# A Nanobody Against an Alpha-Glucosidase N-Terminal Domain-Containing Protein: Mutations at the Interface

## The two chains

The target is an alpha-glucosidase N-terminal domain-containing protein, and the sequence used here may be one domain of it. The binder is a nanobody of 122 residues. Structures and binding effects alike in this study were computed, not measured in a laboratory. Residues are numbered sequentially along each chain shown.

Target sequence: MSLPLRITFENKDYTYSVLTRNIDKDTKEIKISLQGEELTLIQRSTKEWDCPEQTVGDNHGLIKAIGKNIALRYRL

Starting binder sequence: QVQLVESGGGVVQAGGSLRLSCAASGSVSRILDAAWYRQAPGNVRRLVAAIFSDGKTTNYEDSVRGRFTISRDNAENTVSLQMNSLKPEDTAIYYCNVDAKLRRTGGSEDSWGQGTQVTVSS

Here is the predicted structure of the unmutated complex.
Amino acid sequence: MSLPLRITFENKDYTYSVLTRNIDKDTKEIKISLQGEELTLIQRSTKEWDCPEQTVGDNHGLIKAIGKNIALRYRL
Amino acid sequence: QVQLVESGGGVVQAGGSLRLSCAASGSVSRILDAAWYRQAPGNVRRLVAAIFSDGKTTNYEDSVRGRFTISRDNAENTVSLQMNSLKPEDTAIYYCNVDAKLRRTGGSEDSWGQGTQVTVSS
């Protein structure tokens, strides 16, 4: 079971979990759980991870912020 | 091209406060994303707090949430960490990490400070 992580986006707190284990600089995909949904993040560039399924959705900005936070947390 | 100068560390009693500062200089147009990390003896360097260029995103390690506040001053190209209600387990070397937009090339540079010691005595 992964531990919940928190992020503050637009003055609201959100909780997500990182499901992918053993994340390092060779990792291509990172799976997360956000609001009951499993999302797969793909690296677009250094420190930019986002979800192809959600690139035009209402929470696109939040998902990009989560991707940046994951990159900082795992020093990617 | 980018120099980071950290300040504000030192020795403080438990329950006290410190404010760390990290100023970016050189060929810097502006700070983009910034973060503070810390490393206790015998441990890996871990993220403490981050503030993103979007003006909307901050994050804190759970153990410091509610006690530490990350902030930025865009006019001074400075990132700060206000640390309140300090505990002995906050003792570590604190490092700032700043991604800065460069004036001349239009690109950016990700830089680390040299680290500043924070020691919290009981």
């Amino acid at each position: 079971m992964s531990l919940p992580l928190r992020i503050t986006f637009e003055n609201k707190d959100y909780t997500y979990s990182v499901l992918t284990r053993n994340i390092d600089k060779d990792t291509k995909e990172i799976k997360i759980s956000l609001q009951g949904e499993e999302l797969t993040l793909i690296q677009r560039s250094t420190k930019e991870w986002d979800c192809p399924e959600q690139t035009v959705g209402d929470n696109h900005g939040l998902i990009k912020a989560i991707g940046k936070n994951i990159a900082l947390r795992y020093r990617l | 091209q980018v120099q980071l100068v950290e300040s504000g560390g030192g020795v403080v009693q438990a329950g006290g406060s410190l404010r760390l500062s990290c100023a970016a200089s050189g060929s810097v147009s502006r700070i983009l994303d910034a973060a503070w990390y810390r490393q206790a003896p015998g441990n890996v360097r871990r993220l403490v707090a981050a503030i993103f260029s979007d003006g909307k995103t901050t994050n804190y390690e759970d153990s410091v949430r509610g006690r530490f506040t990350i902030s930025r001053d865009n006019a001074e190209n400075t990132v700060s960490l206000q640390m309140n209600s300090l505990k002995p387990e906050d003792t570590a070397i604190y490092y700032c990490n700043v991604d800065a937009k460069l004036r001349r090339t239009g690109g950016s540079e990700d830089s680390w400070g040299q680290g500043t010691q924070v020691t919290v005595s009981s």

## The site

The modelled site on the target combined a helix, carrying A65, K68, N69, L72 and R73, with a strand holding R6, I7, T8 and F9. Loop residues E10, K47, R75 and L76 lay around them. The surface was therefore partly greasy and rich in positive charge, with E10 and D13 as acidic exceptions.

In the starting model, binder D33 formed a salt bridge with target K68, and binder D110 formed one with target K47. Binder F52 lay over A65, K68, N69 and L72. Next to it in CDR2, T57 touched I7, T58 paired backbone to backbone with T8, and N59 hydrogen-bonded to N69. From the framework, Y37 and L47 reached L72. Each round below changed the running best, which at first was this starting design.

## Round 1: D33F

Phenylalanine replaced D33 in CDR1. For the binder in complex with the target, D33F was predicted to be an affinity-reducing change, and the starting design stayed the running best. D33 had contacted K68 and paired with its charge. The model gave no reliable placement for F33, but an aromatic ring cannot supply the negative charge that K68 had faced, which probably counted against it.

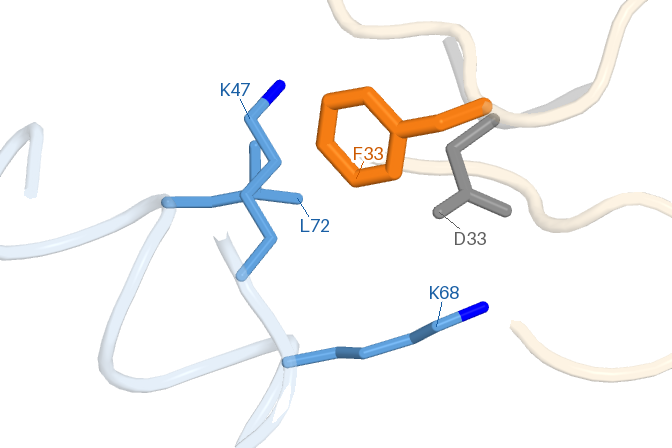
Close-up of D33F laid onto the earlier pose, with the old side chain in gray, the new one in orange and target residues K47, K68 and L72 in blue. In every panel, a dashed line is a polar contact in that particular model; the text follows the consensus of the predictions, so the two can differ.

## Round 2: F52P

Proline replaced F52 in CDR2. For this binder, F52P was predicted to hinder binding, and F52 was kept. The phenylalanine had covered A65, K68, N69 and L72 on the target helix. No dependable pose emerged for P52; its smaller side chain probably offered too little surface to replace that cover.

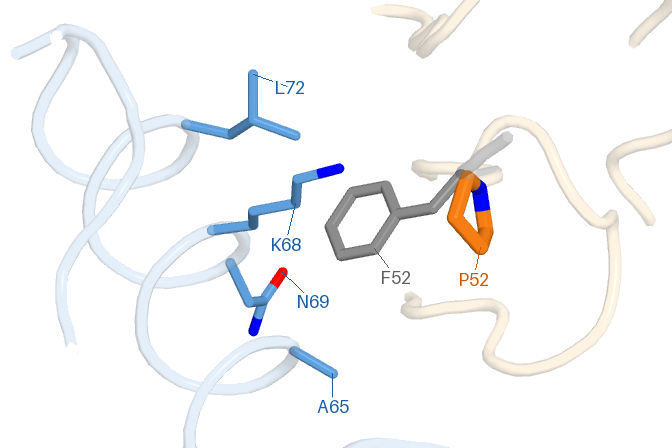
Close-up of F52P laid onto the earlier pose, with target residues A65, K68, N69 and L72.

## Round 3: T57V

Valine replaced T57, also in CDR2. Recognition of the target was predicted to be poorer than in the running best, so T57 remained. Threonine had rested against I7 of the target strand. Valine is close to it in size but lacks the hydroxyl. That loss may have mattered, although the known contact with I7 was not a polar one and the modelled position of V57 was uncertain.

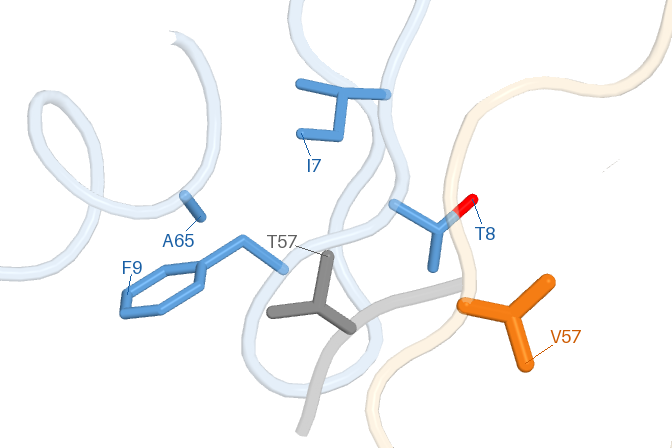
Close-up of T57V laid onto the earlier pose, with target residues I7, T8, F9 and A65.

## Round 4: T57W

Tryptophan was placed at the same position. Against the running best, T57W was predicted to lose on binding, and it was not carried forward. The old contact was again T57 against I7, and the new side chain could not be placed with confidence. Tryptophan is much larger than threonine and, like valine, has no hydroxyl; either difference could have contributed.

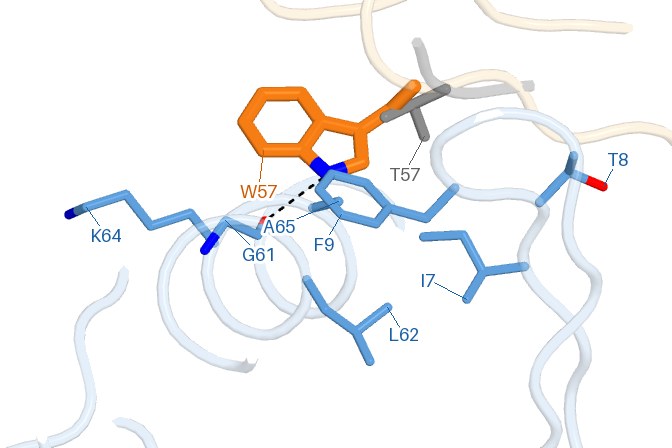
Close-up of T57W, with target residues I7, T8, F9, G61, L62, K64 and A65.

## Round 5: S53W and K56H

Two CDR2 mutations were made together: S53 became tryptophan and K56 became histidine. Binding-wise, the double variant was predicted to be impaired, and neither mutation was kept. S53 had only grazed K68, while K56 had made slight contact with the stretch from T8 to N11. Neither replacement had a trustworthy pose. Histidine carries positive charge less reliably than lysine, a possible drawback near E10, but the pair leaves the two effects unseparated.

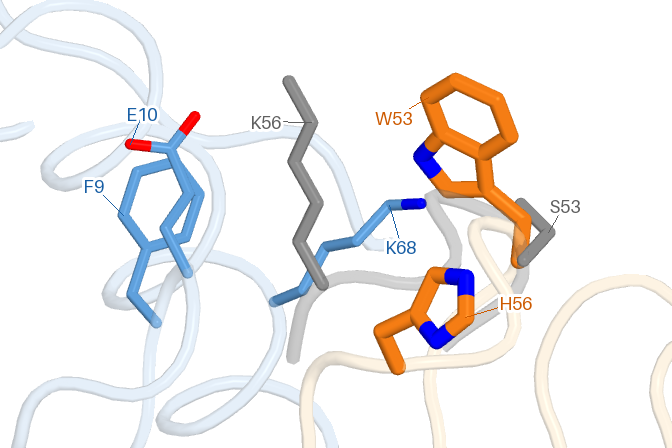
Close-up of S53W and K56H laid onto the earlier pose, with target residues F9, E10 and K68.

## Round 6: D33Y

The next mutation returned to CDR1, with tyrosine in place of D33. For the binder in complex with the target, D33Y was predicted to reduce affinity, and the aspartate was retained. It had held the salt bridge to K68. Tyrosine has a polar hydroxyl but is normally uncharged, so it probably could not replace that ionic partner. Its own contacts were not resolved reliably.

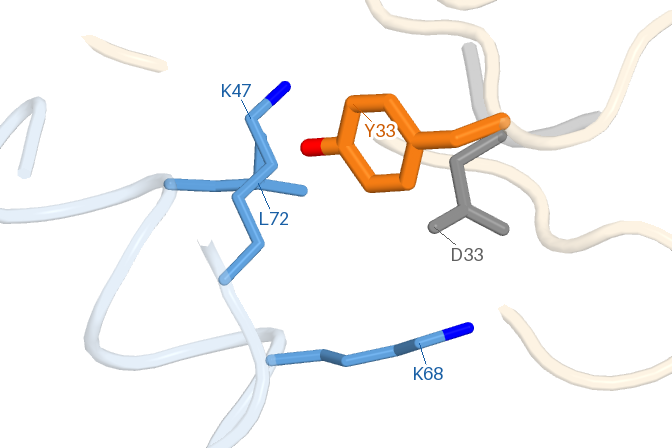
Close-up of D33Y laid onto the earlier pose, with target residues K47, K68 and L72.

## Round 7: T57M

Methionine was tried at T57. For this binder, T57M was predicted to hinder binding, and threonine stayed. Methionine is greasy, as is the I7 that T57 touched, yet that match brought no predicted benefit. Valine, tryptophan and methionine differ widely in size but all lack threonine's hydroxyl, which makes its loss a plausible common factor. With no firm pose for M57, this remains tentative.

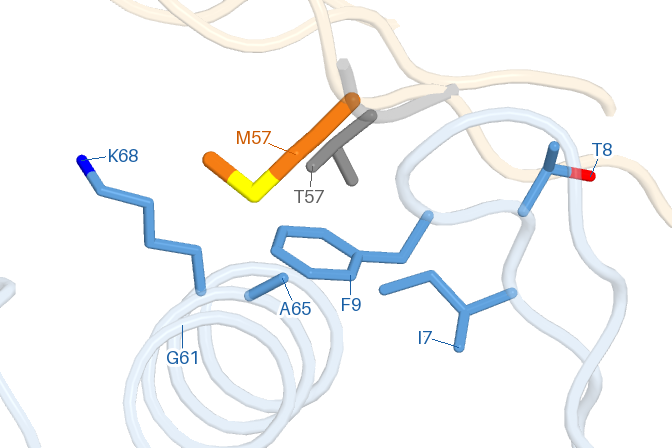
Close-up of T57M, with target residues I7, T8, F9, G61, A65 and K68.

## Round 8: T57V and T58S

Here T57V was combined with serine at the neighboring T58. Recognition of the target was predicted to be poorer than in the running best, and both threonines were kept. T57 had touched I7, while T58 had paired with T8 through the backbone. Neither new residue could be positioned confidently. T57V had already been unfavorable alone, so the pair does not show what T58S did.

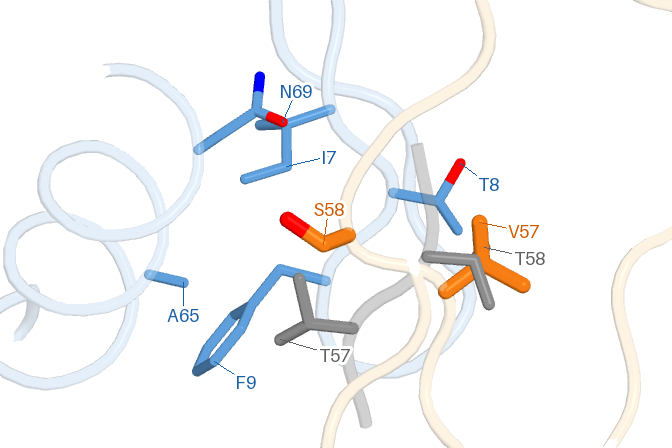
Close-up of T57V and T58S laid onto the earlier pose, with target residues I7, T8, F9, A65 and N69.

## Round 9: F52L

Leucine replaced F52 in CDR2. Against the running best, F52L was predicted to win on binding, and it was carried forward. The phenylalanine had spread over A65, K68, N69 and L72; leucine kept only the contacts with A65 and K68. Fewer contacts do not explain a gain. One possibility is that a compact greasy side chain suited this part of the helix better than a broad ring.

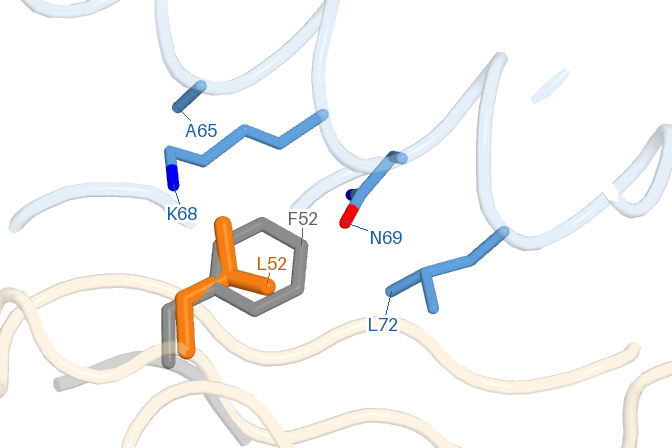
Close-up of F52L, with target residues A65, K68, N69 and L72.

## Round 10: L52Y

With leucine now at position 52, the next mutation put tyrosine there. Binding-wise, L52Y was predicted to be greatly impaired, so L52 stayed. Leucine had lain against A65 and K68. Tyrosine brought back an aromatic ring and added a hydroxyl, and that bulk and polarity probably suited the spot poorly, though its pose was unclear.

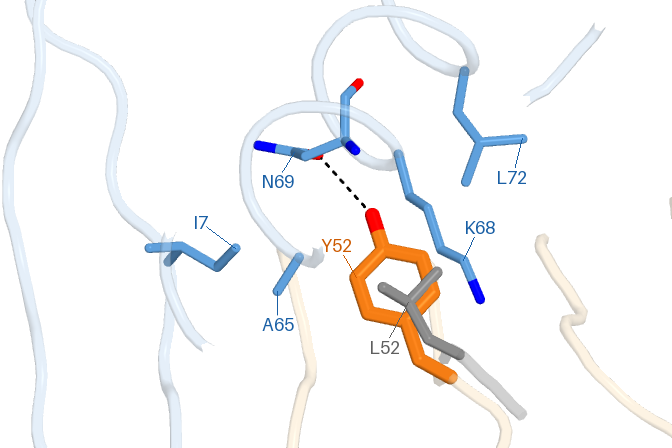
Close-up of L52Y, with target residues I7, A65, K68, N69 and L72.

## Round 11: T58Y

Tyrosine replaced T58 in CDR2. For the binder in complex with the target, T58Y was predicted to be an affinity-enhancing change, and it joined F52L in the running best. The backbone pairing with T8 survived, and the new side chain also lay against T8, probably because tyrosine offers more contact surface than threonine. Nearby contacts shifted in both directions: N59 reached I7, while K56 lost its salt bridge with E10 but gained a backbone hydrogen bond with N11.

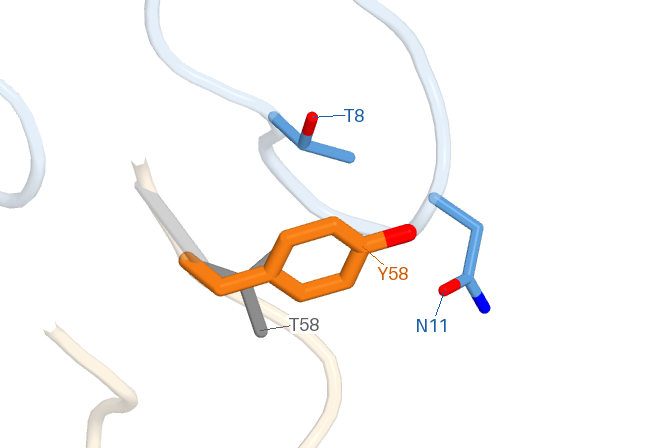
Close-up of T58Y, with target residues T8 and N11.

## Round 12: N59H and N97L

Histidine at N59 in CDR2 was combined with leucine at N97 in CDR3. For this binder, the pair was predicted to hinder binding strongly, and both asparagines were retained. N59 had touched I7 and N69, whereas N97 had made only marginal contact with L72. Neither new side chain had a settled pose, and the contacts do not show which mutation did the harm.

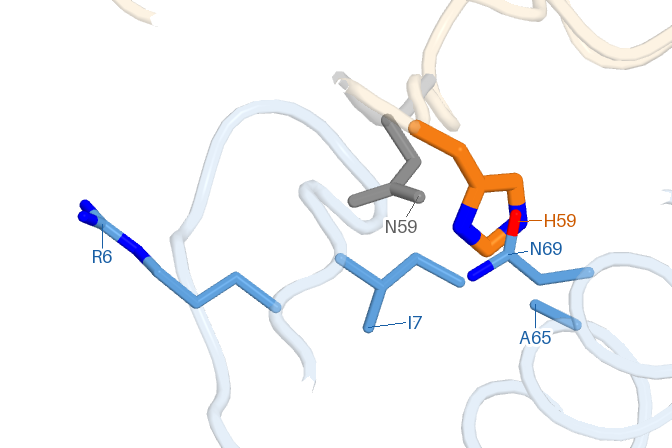
Close-up of N59H laid onto the earlier pose, with target residues R6, I7, A65 and N69.

## Round 13: Y58M

Methionine replaced the newly acquired Y58. Recognition of the target was predicted to be far poorer than in the running best, and tyrosine was kept. M58 preserved the backbone pairing with T8 but not the side-chain contact. Losing the aromatic ring probably contributed. K56 also lost its backbone hydrogen bonds with E10 and N11, and L47 lost its contact with L72.

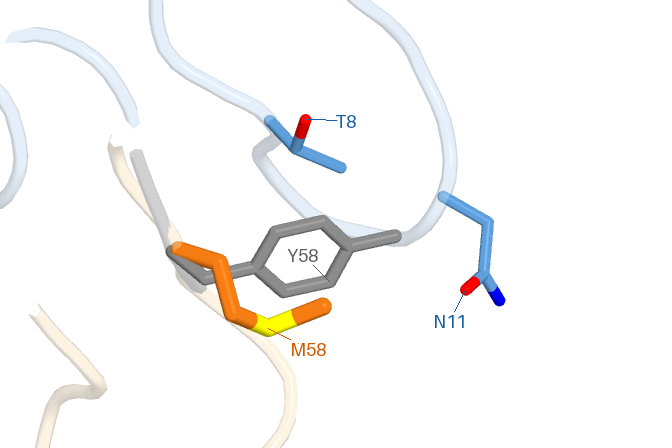
Close-up of Y58M, with target residues T8 and N11.

## Round 14: K56Y and S108V

Tyrosine at K56 in CDR2 was paired with valine at S108 in CDR3. Against the running best, the double variant was predicted to lose on binding, and neither mutation was kept. Y56 retained the backbone hydrogen bond with E10 but not the one with N11, and N59 lost its contact with I7. Removing lysine's positive charge beside E10 may have been unhelpful. S108 had no steady target contact before or after, and the pair cannot be separated.

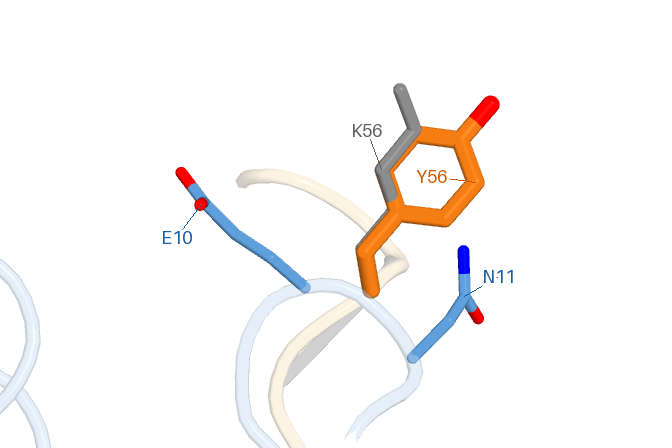
Close-up of K56Y, with target residues E10 and N11.

## Round 15: D33G

Glycine replaced D33, removing the side chain altogether. Binding-wise, D33G was predicted to be severely impaired, and D33 stayed. The aspartate had still been paired with K68. Glycine has no side chain to carry a charge, which probably explains much of the loss, although the variant's pose was not dependable.

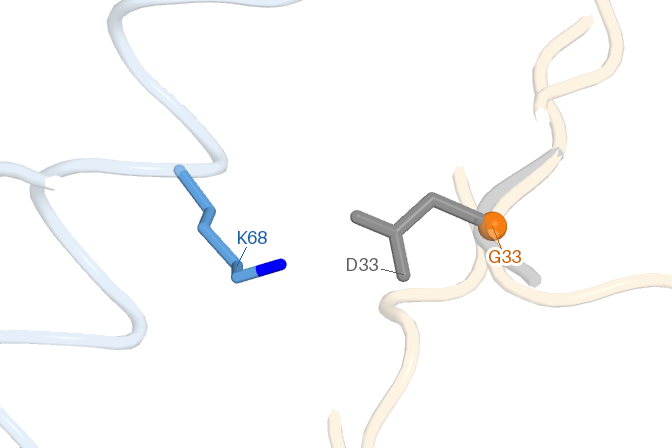
Close-up of D33G laid onto the earlier pose, with target residue K68.

## Round 16: S108T

Threonine replaced S108 in CDR3. For the binder in complex with the target, S108T was predicted to be roughly affinity-neutral, and the running best kept its serine. Neither residue made a steady contact with the target, and both are small and carry a hydroxyl, so a minimal effect is unsurprising.

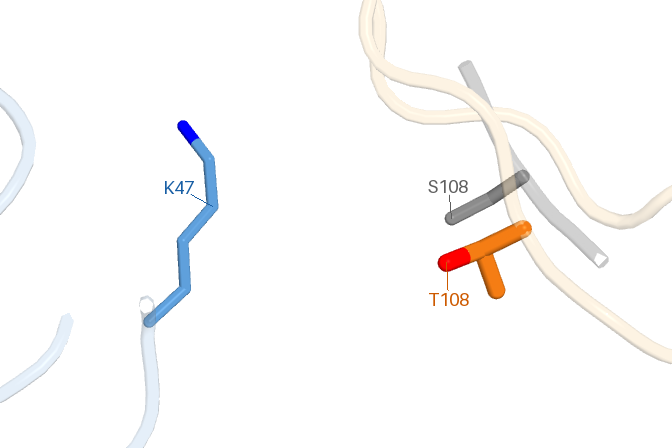
Close-up of S108T, with target residue K47.

## Round 17: N59S

Serine replaced N59 in CDR2. For this binder, N59S was predicted to help binding, and it was carried forward. N59 had touched I7 and N69; S59 gave up the contact with I7 but hydrogen-bonded to N69. A small polar side chain therefore seems to suit this spot. Elsewhere, framework R65 gained a salt bridge with target D13, which may also have contributed.

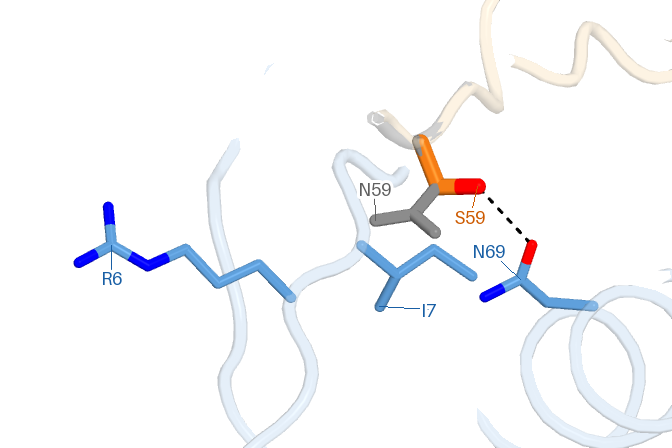
Close-up of N59S, with target residues R6, I7 and N69.

## Round 18: S53G and N97R

Glycine at S53 in CDR2 was combined with arginine at N97 in CDR3. Recognition of the target was predicted to be improved over the running best, and both mutations were carried forward. Position 53 had no steady contact before or after. R97 lay against L72 and hydrogen-bonded to the backbone of L76, despite sitting near the like-charged K47. Its length and polarity probably favored those contacts, but K56 also regained its salt bridge with E10, and the pair does not reveal how much each mutation gave.

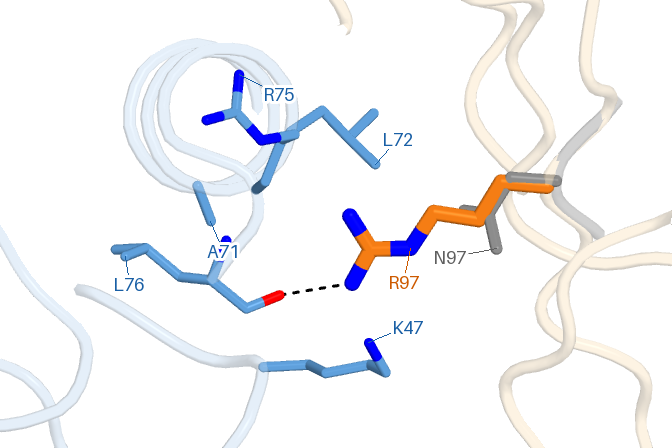
Close-up of N97R, with target residues K47, A71, L72, R75 and L76.

## Round 19: D33L

Leucine replaced D33 in CDR1. Against the running best, D33L was predicted to lose on binding, and the aspartate remained. L33 exchanged the salt bridge with K68 for a greasy contact with L72, which probably did not make up for the missing charge. K56 also lost its salt bridge with E10.

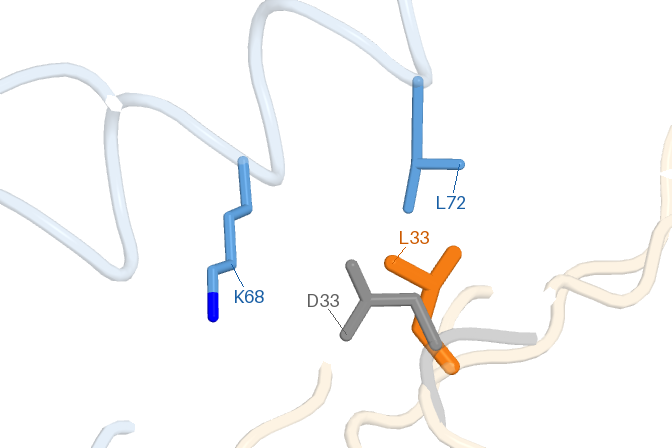
Close-up of D33L, with target residues K68 and L72.

## The final design

The overall best was the design from round 18, carrying F52L, S53G, T58Y, N59S and N97R. It was predicted to bind far better than the starting design.

Final binder sequence: QVQLVESGGGVVQAGGSLRLSCAASGSVSRILDAAWYRQAPGNVRRLVAAILGDGKTYSYEDSVRGRFTISRDNAENTVSLQMNSLKPEDTAIYYCRVDAKLRRTGGSEDSWGQGTQVTVSS

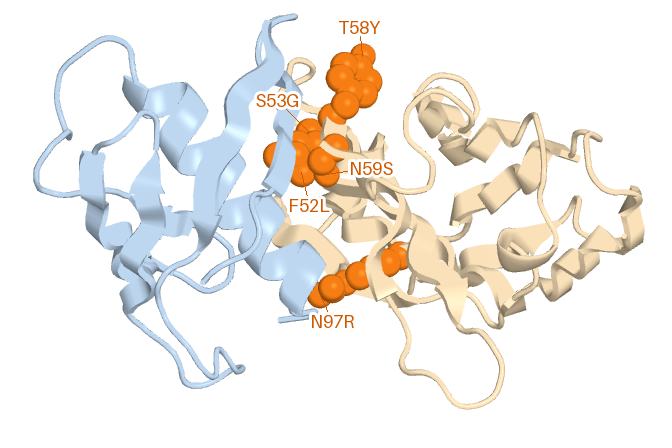
The whole final complex, with the target in pale blue, the binder in pale orange and the side chains that differ from the start as orange spheres.

## What this target wants from a binder

The predictions favor matching charge first. Position 33 should keep aspartate opposite K68: phenylalanine, tyrosine, glycine and leucine all lacked its negative charge, and all were predicted to be worse. D110 faces K47 in the same way but was never varied. Lysine at position 56 can pair with E10; its replacements fared worse, though only alongside other mutations.

Against A65 and K68, position 52 favors leucine over phenylalanine, proline or tyrosine. Position 57, beside I7 and A65, favors threonine over valine, methionine or tryptophan, so greasiness alone is a poor guide there. At position 58, tyrosine was predicted to surpass threonine and methionine, although its side-chain contact with T8 was not a steady feature of the final model, where the backbone pairing remained.

Position 59 favors a small polar residue such as serine, within reach of N69. Arginine at 97 can reach L72 and L76, but its benefit was seen only together with S53G. The main things to avoid are removing the charge at 33, placing bulky or polar aromatics at 52, and trading the threonine at 57 for a purely greasy side chain.